Engineer: How does a small helical binder hold on to a surface that mixes greasy side chains, exposed backbone and arginines? That is the problem at this site on the phosphohistidine phosphatase from Gordonibacter sp. 28C.

The target sequence is MPTKNSRTSKRAARKAATMAKVLVLVRHGKAQKRSADVPDELRALTEAGRKALAAHLPQALALLDVADGPDVAVLASPAVRTRQTADEVAKALGAGAPVDCESLFAQDAESFMQDVANASADIVVAVGHNPFAEELTERLCGARIGFSTGAMAAIELSEDTDDGTARLLWFVQGPRPRPSLKATALR

The starting minibinder is NDEDEEFLIKYVAINIIQLLEENDGDELLKKIKDLLKKYNISTFKEAMGFADKVGEMDAKDREELIKLFIEAFEKFKEDGDNAPILIAAIKKAQ

Computed backbone of the complex, before any changes:
Amino acid sequence: MPTKNSRTSKRAARKAATMAKVLVLVRHGKAQKRSADVPDELRALTEAGRKALAAHLPQALALLDVADGPDVAVLASPAVRTRQTADEVAKALGAGAPVDCESLFAQDAESFMQDVANASADIVVAVGHNPFAEELTERLCGARIGFSTGAMAAIELSEDTDDGTARLLWFVQGPRPRPSLKATALR
Amino acid sequence: NDEDEEFLIKYVAINIIQLLEENDGDELLKKIKDLLKKYNISTFKEAMGFADKVGEMDAKDREELIKLFIEAFEKFKEDGDNAPILIAAIKKAQ
């Protein structure tokens, strides 16, 4: 009878022969502070937050090898800040327009994972919120990682793995929309 | 564990690259940037190999990088917590 290591090796070889789906969980960029005057779902990115994303995302998303290879879908929670963040993601990737994803807004893990499974793309970039981004990353990968605004985790999904066994490929914290520290230090 | 430690080093190395780009013109950060560039650590993708690349640095460059990270920790408090992680990684690679 084959050993556990032999069956594990054959399973890994089969995963290498079929393209694994990659989920990239993104927390929206820095948004306007909460206020009584603006419903939460209408809070937009700050101008500094949007500019920081635009400068950051091309280098961060270069960690995904999308040139001449896997196709990419961009999903967005239907809030202003998550849609704006998804627009910057799509621009940086040269991807199609983001698609609203209600399960991200609802922070419904089961519905969201079904939406991911049903997406035809090889890479799904999903722009949502905390605590969902942090909780789902922990559920899938066993990793307790705090997401700042604009942070993203790349997770390799497998049909054969249970909760806690998905592979966390990389994690990049969000940009820091701050003025140059050198200018501040000279004062 | 070792896998968590290696992952964290990659994460922190990426954050240092971002700090370097956000503070273009700072003399301390320029020294760090130039030293990392000598060993092909200039982009997020290249920073993914931080631990291996610092293991290949000559001893004087590693010692200088440690000194520079200590100075960065003191100067840039908001991001300075990242320097001890990279310092530990550099020392472990020796």

Analyst: Nonpolar surface needs covering, while any polar group that gets buried needs a partner. The target offers a helix bearing His56, Gln59, Ala60 and Leu63, a largely hydrophobic strand from Arg167 to Val172, and loops around Ile145 and Arg176. All structures and binding changes here are computed predictions, with no measurement to confirm them.

Engineer: What happens with F76I and E78F in the binder?

Analyst: Predicted affinity is essentially unchanged, so the starting design remains the parent. Loop residue Glu78 gives up its salt bridge to the target's Arg178, and Phe78 lies against Arg176 instead. Ile76 loses a faint contact with Leu181. Elsewhere, the binder's Asp79 and Asn82 gain hydrogen bonds to Gln173 and the Gly146 backbone, so losses and gains may cancel.

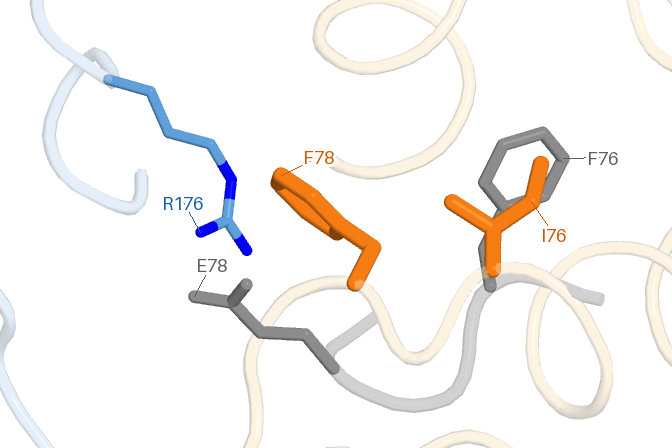
E78F and F76I near the target's Arg176, with the old binder laid onto the new pose; old side chains are gray, new ones orange and target residues blue. Dashes in these pictures mark polar contacts in a single prediction; a bond that most other predictions lack is treated as absent in the text.

Engineer: And F44N together with E78Y?

Analyst: That is a large predicted loss, with no reliable pose. In the parent, Phe44 on the binder's third helix rests against the target's His56, Gln59, Ala60 and Val172. Small, polar asparagine probably covers that patch poorly, although the Glu78 salt bridge is removed too.

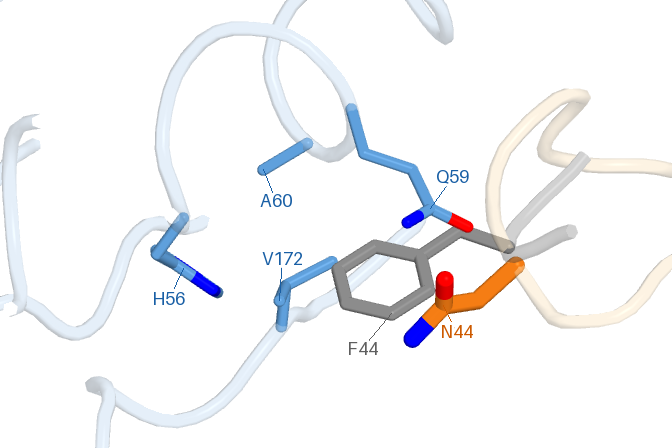
F44N laid onto the parent's pose, beside target residues His56, Gln59, Ala60 and Val172.

Engineer: What about T43I with F44M?

Analyst: Predicted affinity falls sharply, and the binder cannot be placed with confidence. Methionine is hydrophobic, but lacks the flat, rigid face of Phe44. Thr43, in the preceding loop, only grazes the target's Gln59, yet it may help start the helix. Either replacement could be responsible.

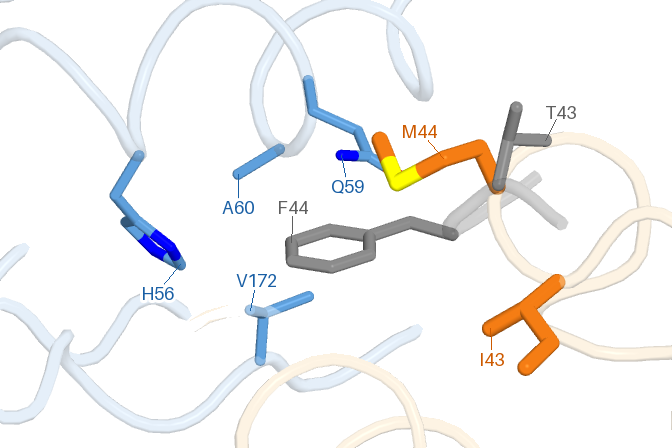
F44M and T43I laid onto the parent's pose, near the target's His56, Gln59, Ala60 and Val172.

Engineer: How does T43S with F44R fare?

Analyst: It is predicted to destabilize the complex severely, leaving the pose uncertain. Serine keeps the hydroxyl of Thr43, so I suspect the arginine, which would bring a charge to the target's nonpolar Ala60 and Val172. The pair does not separate the effects.

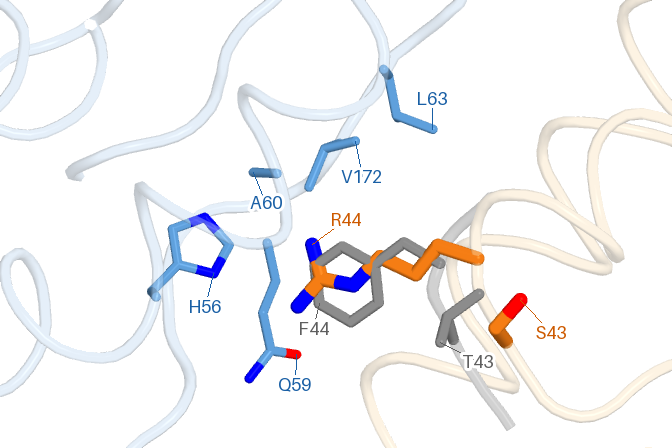
F44R and T43S with target residues His56, Gln59, Ala60, Leu63 and Val172.

Engineer: Elsewhere on the binder, what do E22K and D26N do?

Analyst: They are expected to reduce affinity greatly, and no dependable pose emerges. Glu22, on the first helix, lies against the target's Arg176 and hydrogen-bonds to its backbone. Lysine cannot accept that bond and would face a like charge. Asp26 has no lasting target contact in the parent, but replacing it removes further negative charge.

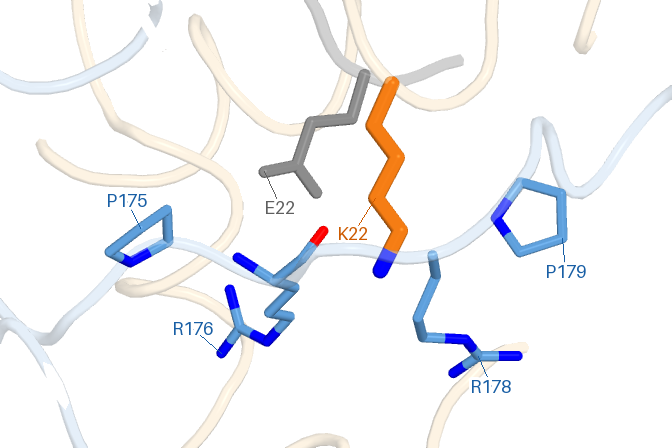
E22K laid onto the parent's pose, near the target's Pro175, Arg176, Arg178 and Pro179.

Engineer: Suppose the replacements are F7Q and F44P.

Analyst: The variant is predicted to bind far more weakly, with no convincing placement. Phe7, on the first helix, covers the target's Ile145 and the strand from Leu168 to Phe171. Both it and Phe44 lose their aromatic rings, which plausibly strips two hydrophobic patches at once.

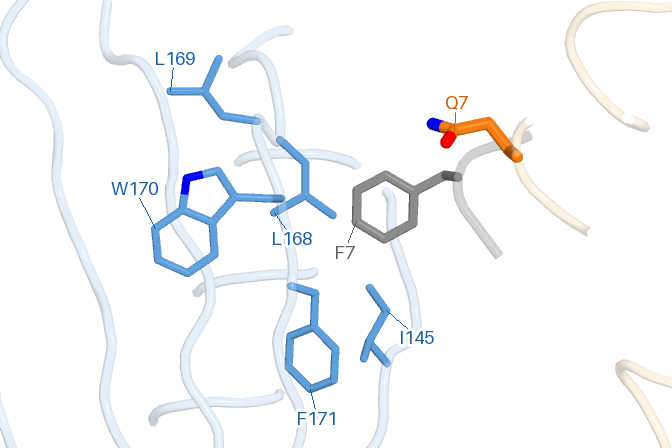
F7Q laid onto the parent's pose, against the target's Ile145, Leu168, Leu169, Trp170 and Phe171.

Engineer: And I17Q with T43P?

Analyst: Predicted affinity drops steeply, and the pose is unresolved. Ile17 and Thr43 only brush the target's Gln59, so direct contacts explain little. A polar residue in the first helix or a proline just before the third might disturb the binder's own structure. None of these variants displaces the starting design.

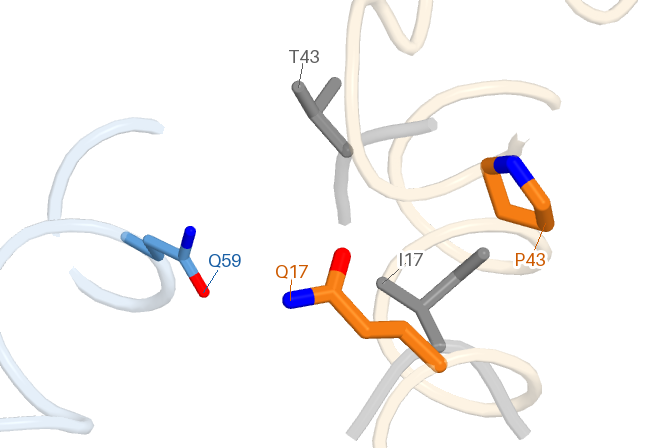
I17Q and T43P near the target's Gln59.

Engineer: What comes of N15H and N23Y?

Analyst: They give a predicted gain, and this variant becomes the parent. On the first helix, His15 settles against the target's Gln173, which Asn15 hardly reached. Loop residue Tyr23 meets Lys182, where Asn23 had no steady partner. The binder's Glu22 also gains a salt bridge to Arg176. The rings probably add useful contact area, though neither can take sole credit.

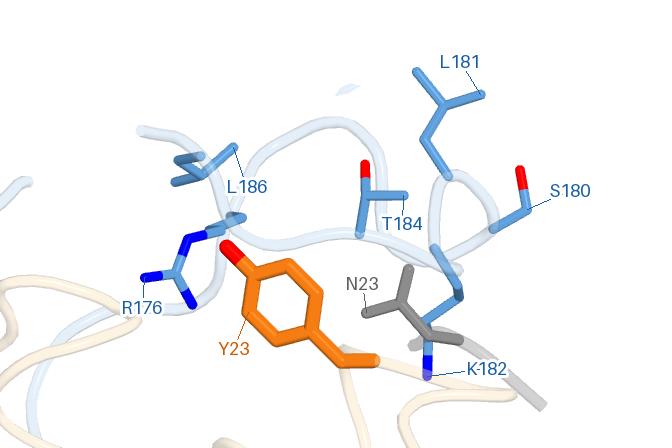
N23Y among target residues including Arg176, Leu181 and Lys182.

Engineer: On that parent, what does Q18F do?

Analyst: It is predicted to destabilize the complex greatly. Gln18, on the first helix, hydrogen-bonds to the target backbone at Gln173 and Gly174. Phenylalanine still touches Gln173 but cannot make those bonds. The pose shifts, the binder's Phe7 loses Ile145 and Phe171, and the Glu22 salt bridge disappears. The amide seems to hold the helix in register, so Gln18 stays.

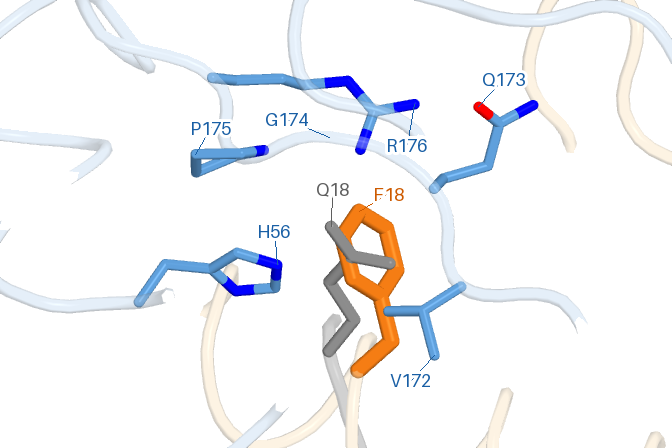
Q18F beside the target segment from Val172 to Arg176.

Engineer: How about L20I with K77G?

Analyst: Predicted affinity rises substantially, making this the new parent. Neither position has steady target contact before or after, so the contacts offer no direct explanation. The pose shifts, and the binder's Asn82 gains a hydrogen bond to the Gly146 backbone. Glycine may free the loop, or isoleucine may adjust the first helix, but both ideas are conjecture.

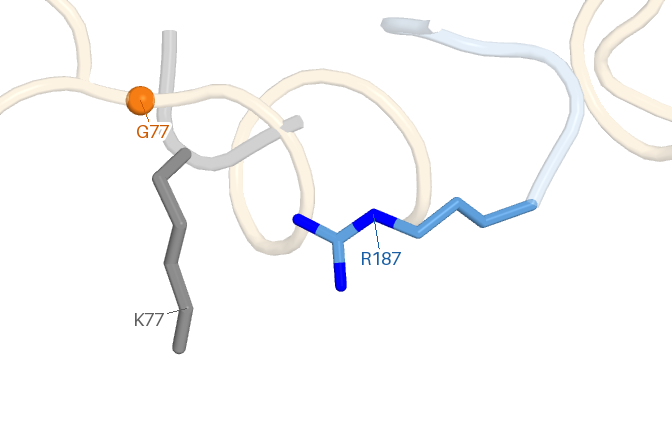
K77G shown with the target's Arg187.

Engineer: What does the charge reversal K75E do?

Analyst: It is expected to reduce affinity, and is not kept. Lys75, on the fourth helix, has no regular target partner, whereas Glu75 forms a salt bridge with Arg187. The contacts do not account for the loss. An exposed ion pair competes with water, so a new one need not help.

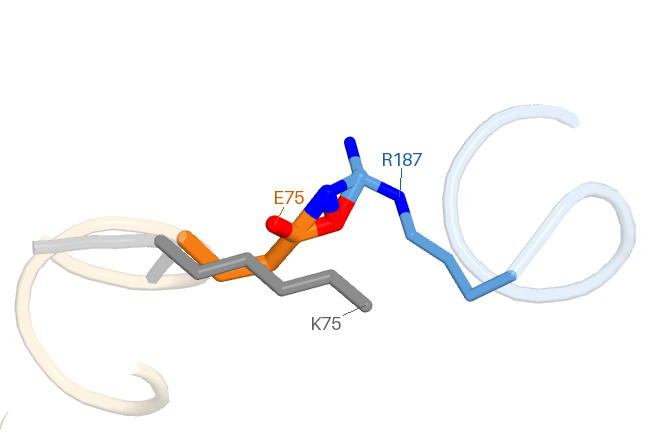
K75E and the target's Arg187.

Engineer: And F44W with E78Q?

Analyst: That variant is predicted to bind more weakly, so the parent stands. Trp44 touches the same target residues as Phe44, which by now include Leu63. However, the pose moves and the binder's Gln18 loses its bond to Gly174. Gln78 also forfeits the salt bridge that Glu78 makes to Arg176 in this parent. The larger ring, the missing charge or both could be the cause.

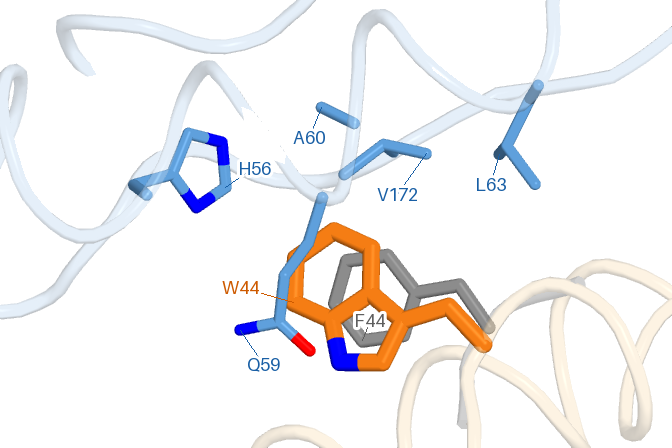
F44W against the target's His56, Gln59, Ala60, Leu63 and Val172.

Engineer: What about F7W alone?

Analyst: It is expected to enhance affinity, and is carried forward. Trp7 keeps the target's Ile145, Leu168 and Phe171, and trades Trp170 for Ala143. Along the same binder helix, Tyr11 gains contact with Ile145 and Ile14 with Val172. The broader ring appears to suit this patch between strand and loop, and to seat its neighbors better.

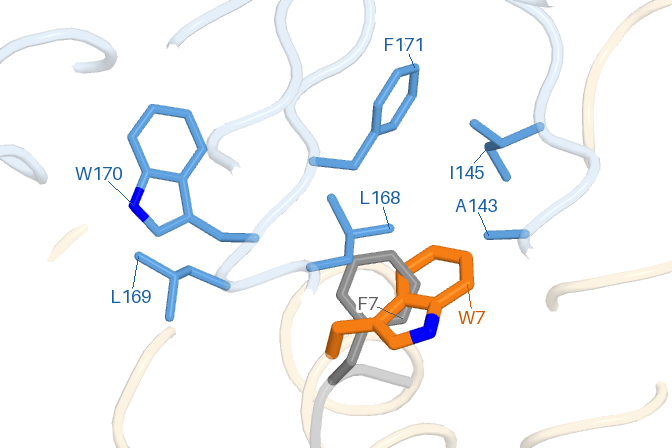
F7W with target residues including Ala143, Ile145, Leu168 and Phe171.

Engineer: From there, what do W7Y and M48F give?

Analyst: A large predicted loss, so Trp7 and Met48 stay. Tyr7 no longer reaches the target's Phe171. The binder's Tyr11 and Asn82 come away from Ile145, and Phe76 loses its backbone bond to Arg176. On the third helix, Phe48 touches Leu63 and Trp170 just as Met48 does. Tyrosine may cover too little, or the rigid Phe48 may fit less well.

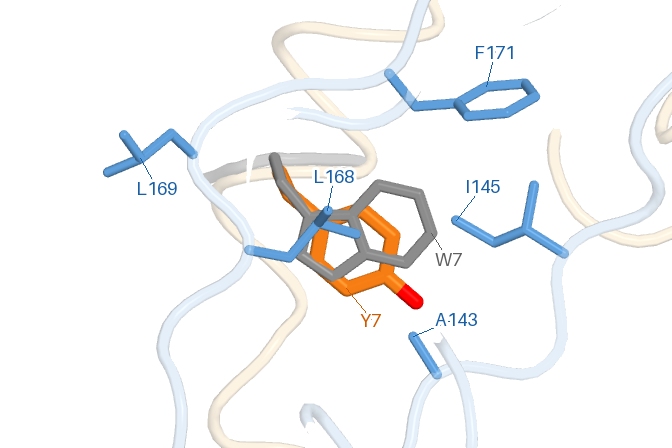
W7Y near the target's Ala143, Ile145, Leu168, Leu169 and Phe171.

Engineer: What does F44P do by itself?

Analyst: Predicted affinity falls, and the parent is retained. Pro44 touches only the target's Gln59, giving up His56, Ala60, Leu63, Val172 and the backbone hydrogen bond to Gln59. A new bond from the binder's Gly80 to Gln173 apparently does not compensate. This isolates position 44 and supports the idea that its coverage matters.

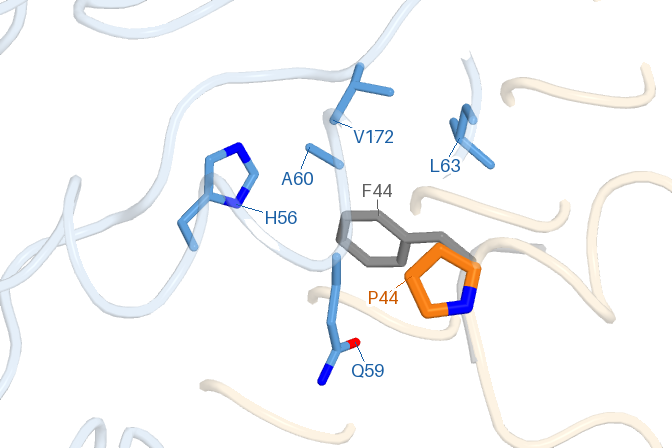
F44P with the target's His56, Gln59, Ala60, Leu63 and Val172.

Engineer: And F44V?

Analyst: That is also a predicted loss. Val44 retains only Leu63 among the target contacts of Phe44, and the backbone bond to Gln59 goes. Valine is nonpolar but seems too short to span the gap between the target's helix and strand.

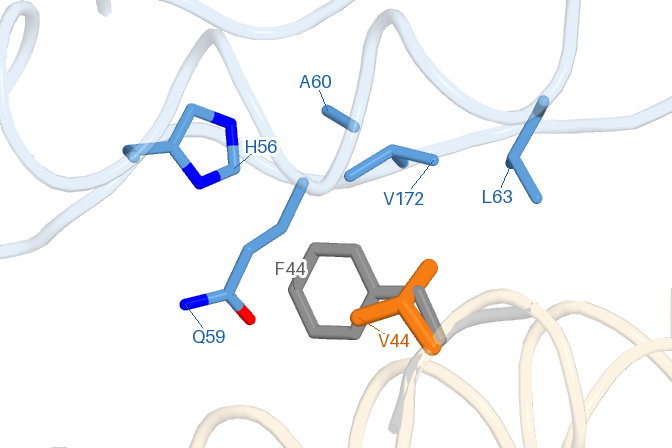
F44V with the target's His56, Gln59, Ala60, Leu63 and Val172.

Engineer: Which design is best overall?

Analyst: The one carrying F7W, N15H, L20I, N23Y and K77G. It is predicted to bind much more tightly than the start, with a confidently modelled interface.

Its sequence is NDEDEEWLIKYVAIHIIQLIEEYDGDELLKKIKDLLKKYNISTFKEAMGFADKVGEMDAKDREELIKLFIEAFEKFGEDGDNAPILIAAIKKAQ

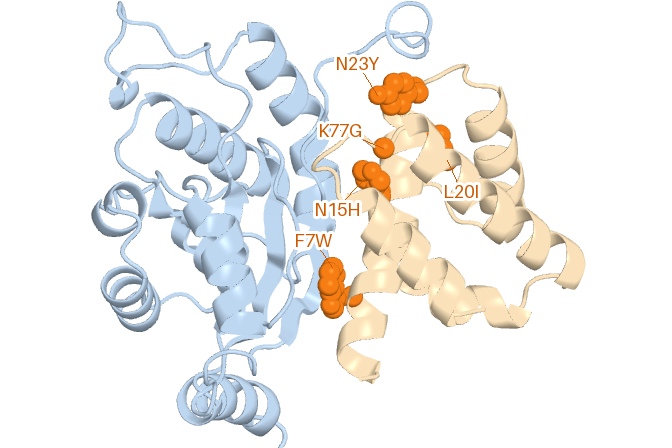
The final complex, with the target pale blue, the binder pale orange and side chains that differ from the start as orange spheres.

Engineer: So what does this target want from a binder?

Analyst: The predictions favor two aromatic anchors. Tryptophan at binder position 7 covers the target's Ala143, Ile145, Leu168 and Phe171, supported by Tyr11 and Ile14. Phenylalanine at 44 spans the target's helix and Val172, with Met48 alongside on Leu63 and Trp170.

Around these, they favor polar side chains with matching partners: Gln18 for the Gln173 and Gly174 backbone, Glu22 for Arg176, Glu21 for Gln59, Glu6 for Arg167 and Asn82 for Gly146. Of those, only Gln18 is tested alone. His15 on Gln173 and Tyr23, which ends up on Arg176 and Leu181, are favored as a pair. So are Ile20 and Gly77, which seem to act indirectly.

The predictions argue against shrinking Phe44, putting a hydrophobic ring in place of Gln18, or adding an acid at 75 merely to make a salt bridge. On the weaker evidence of paired replacements, they also discourage polar side chains at either anchor and a positive charge facing Arg176.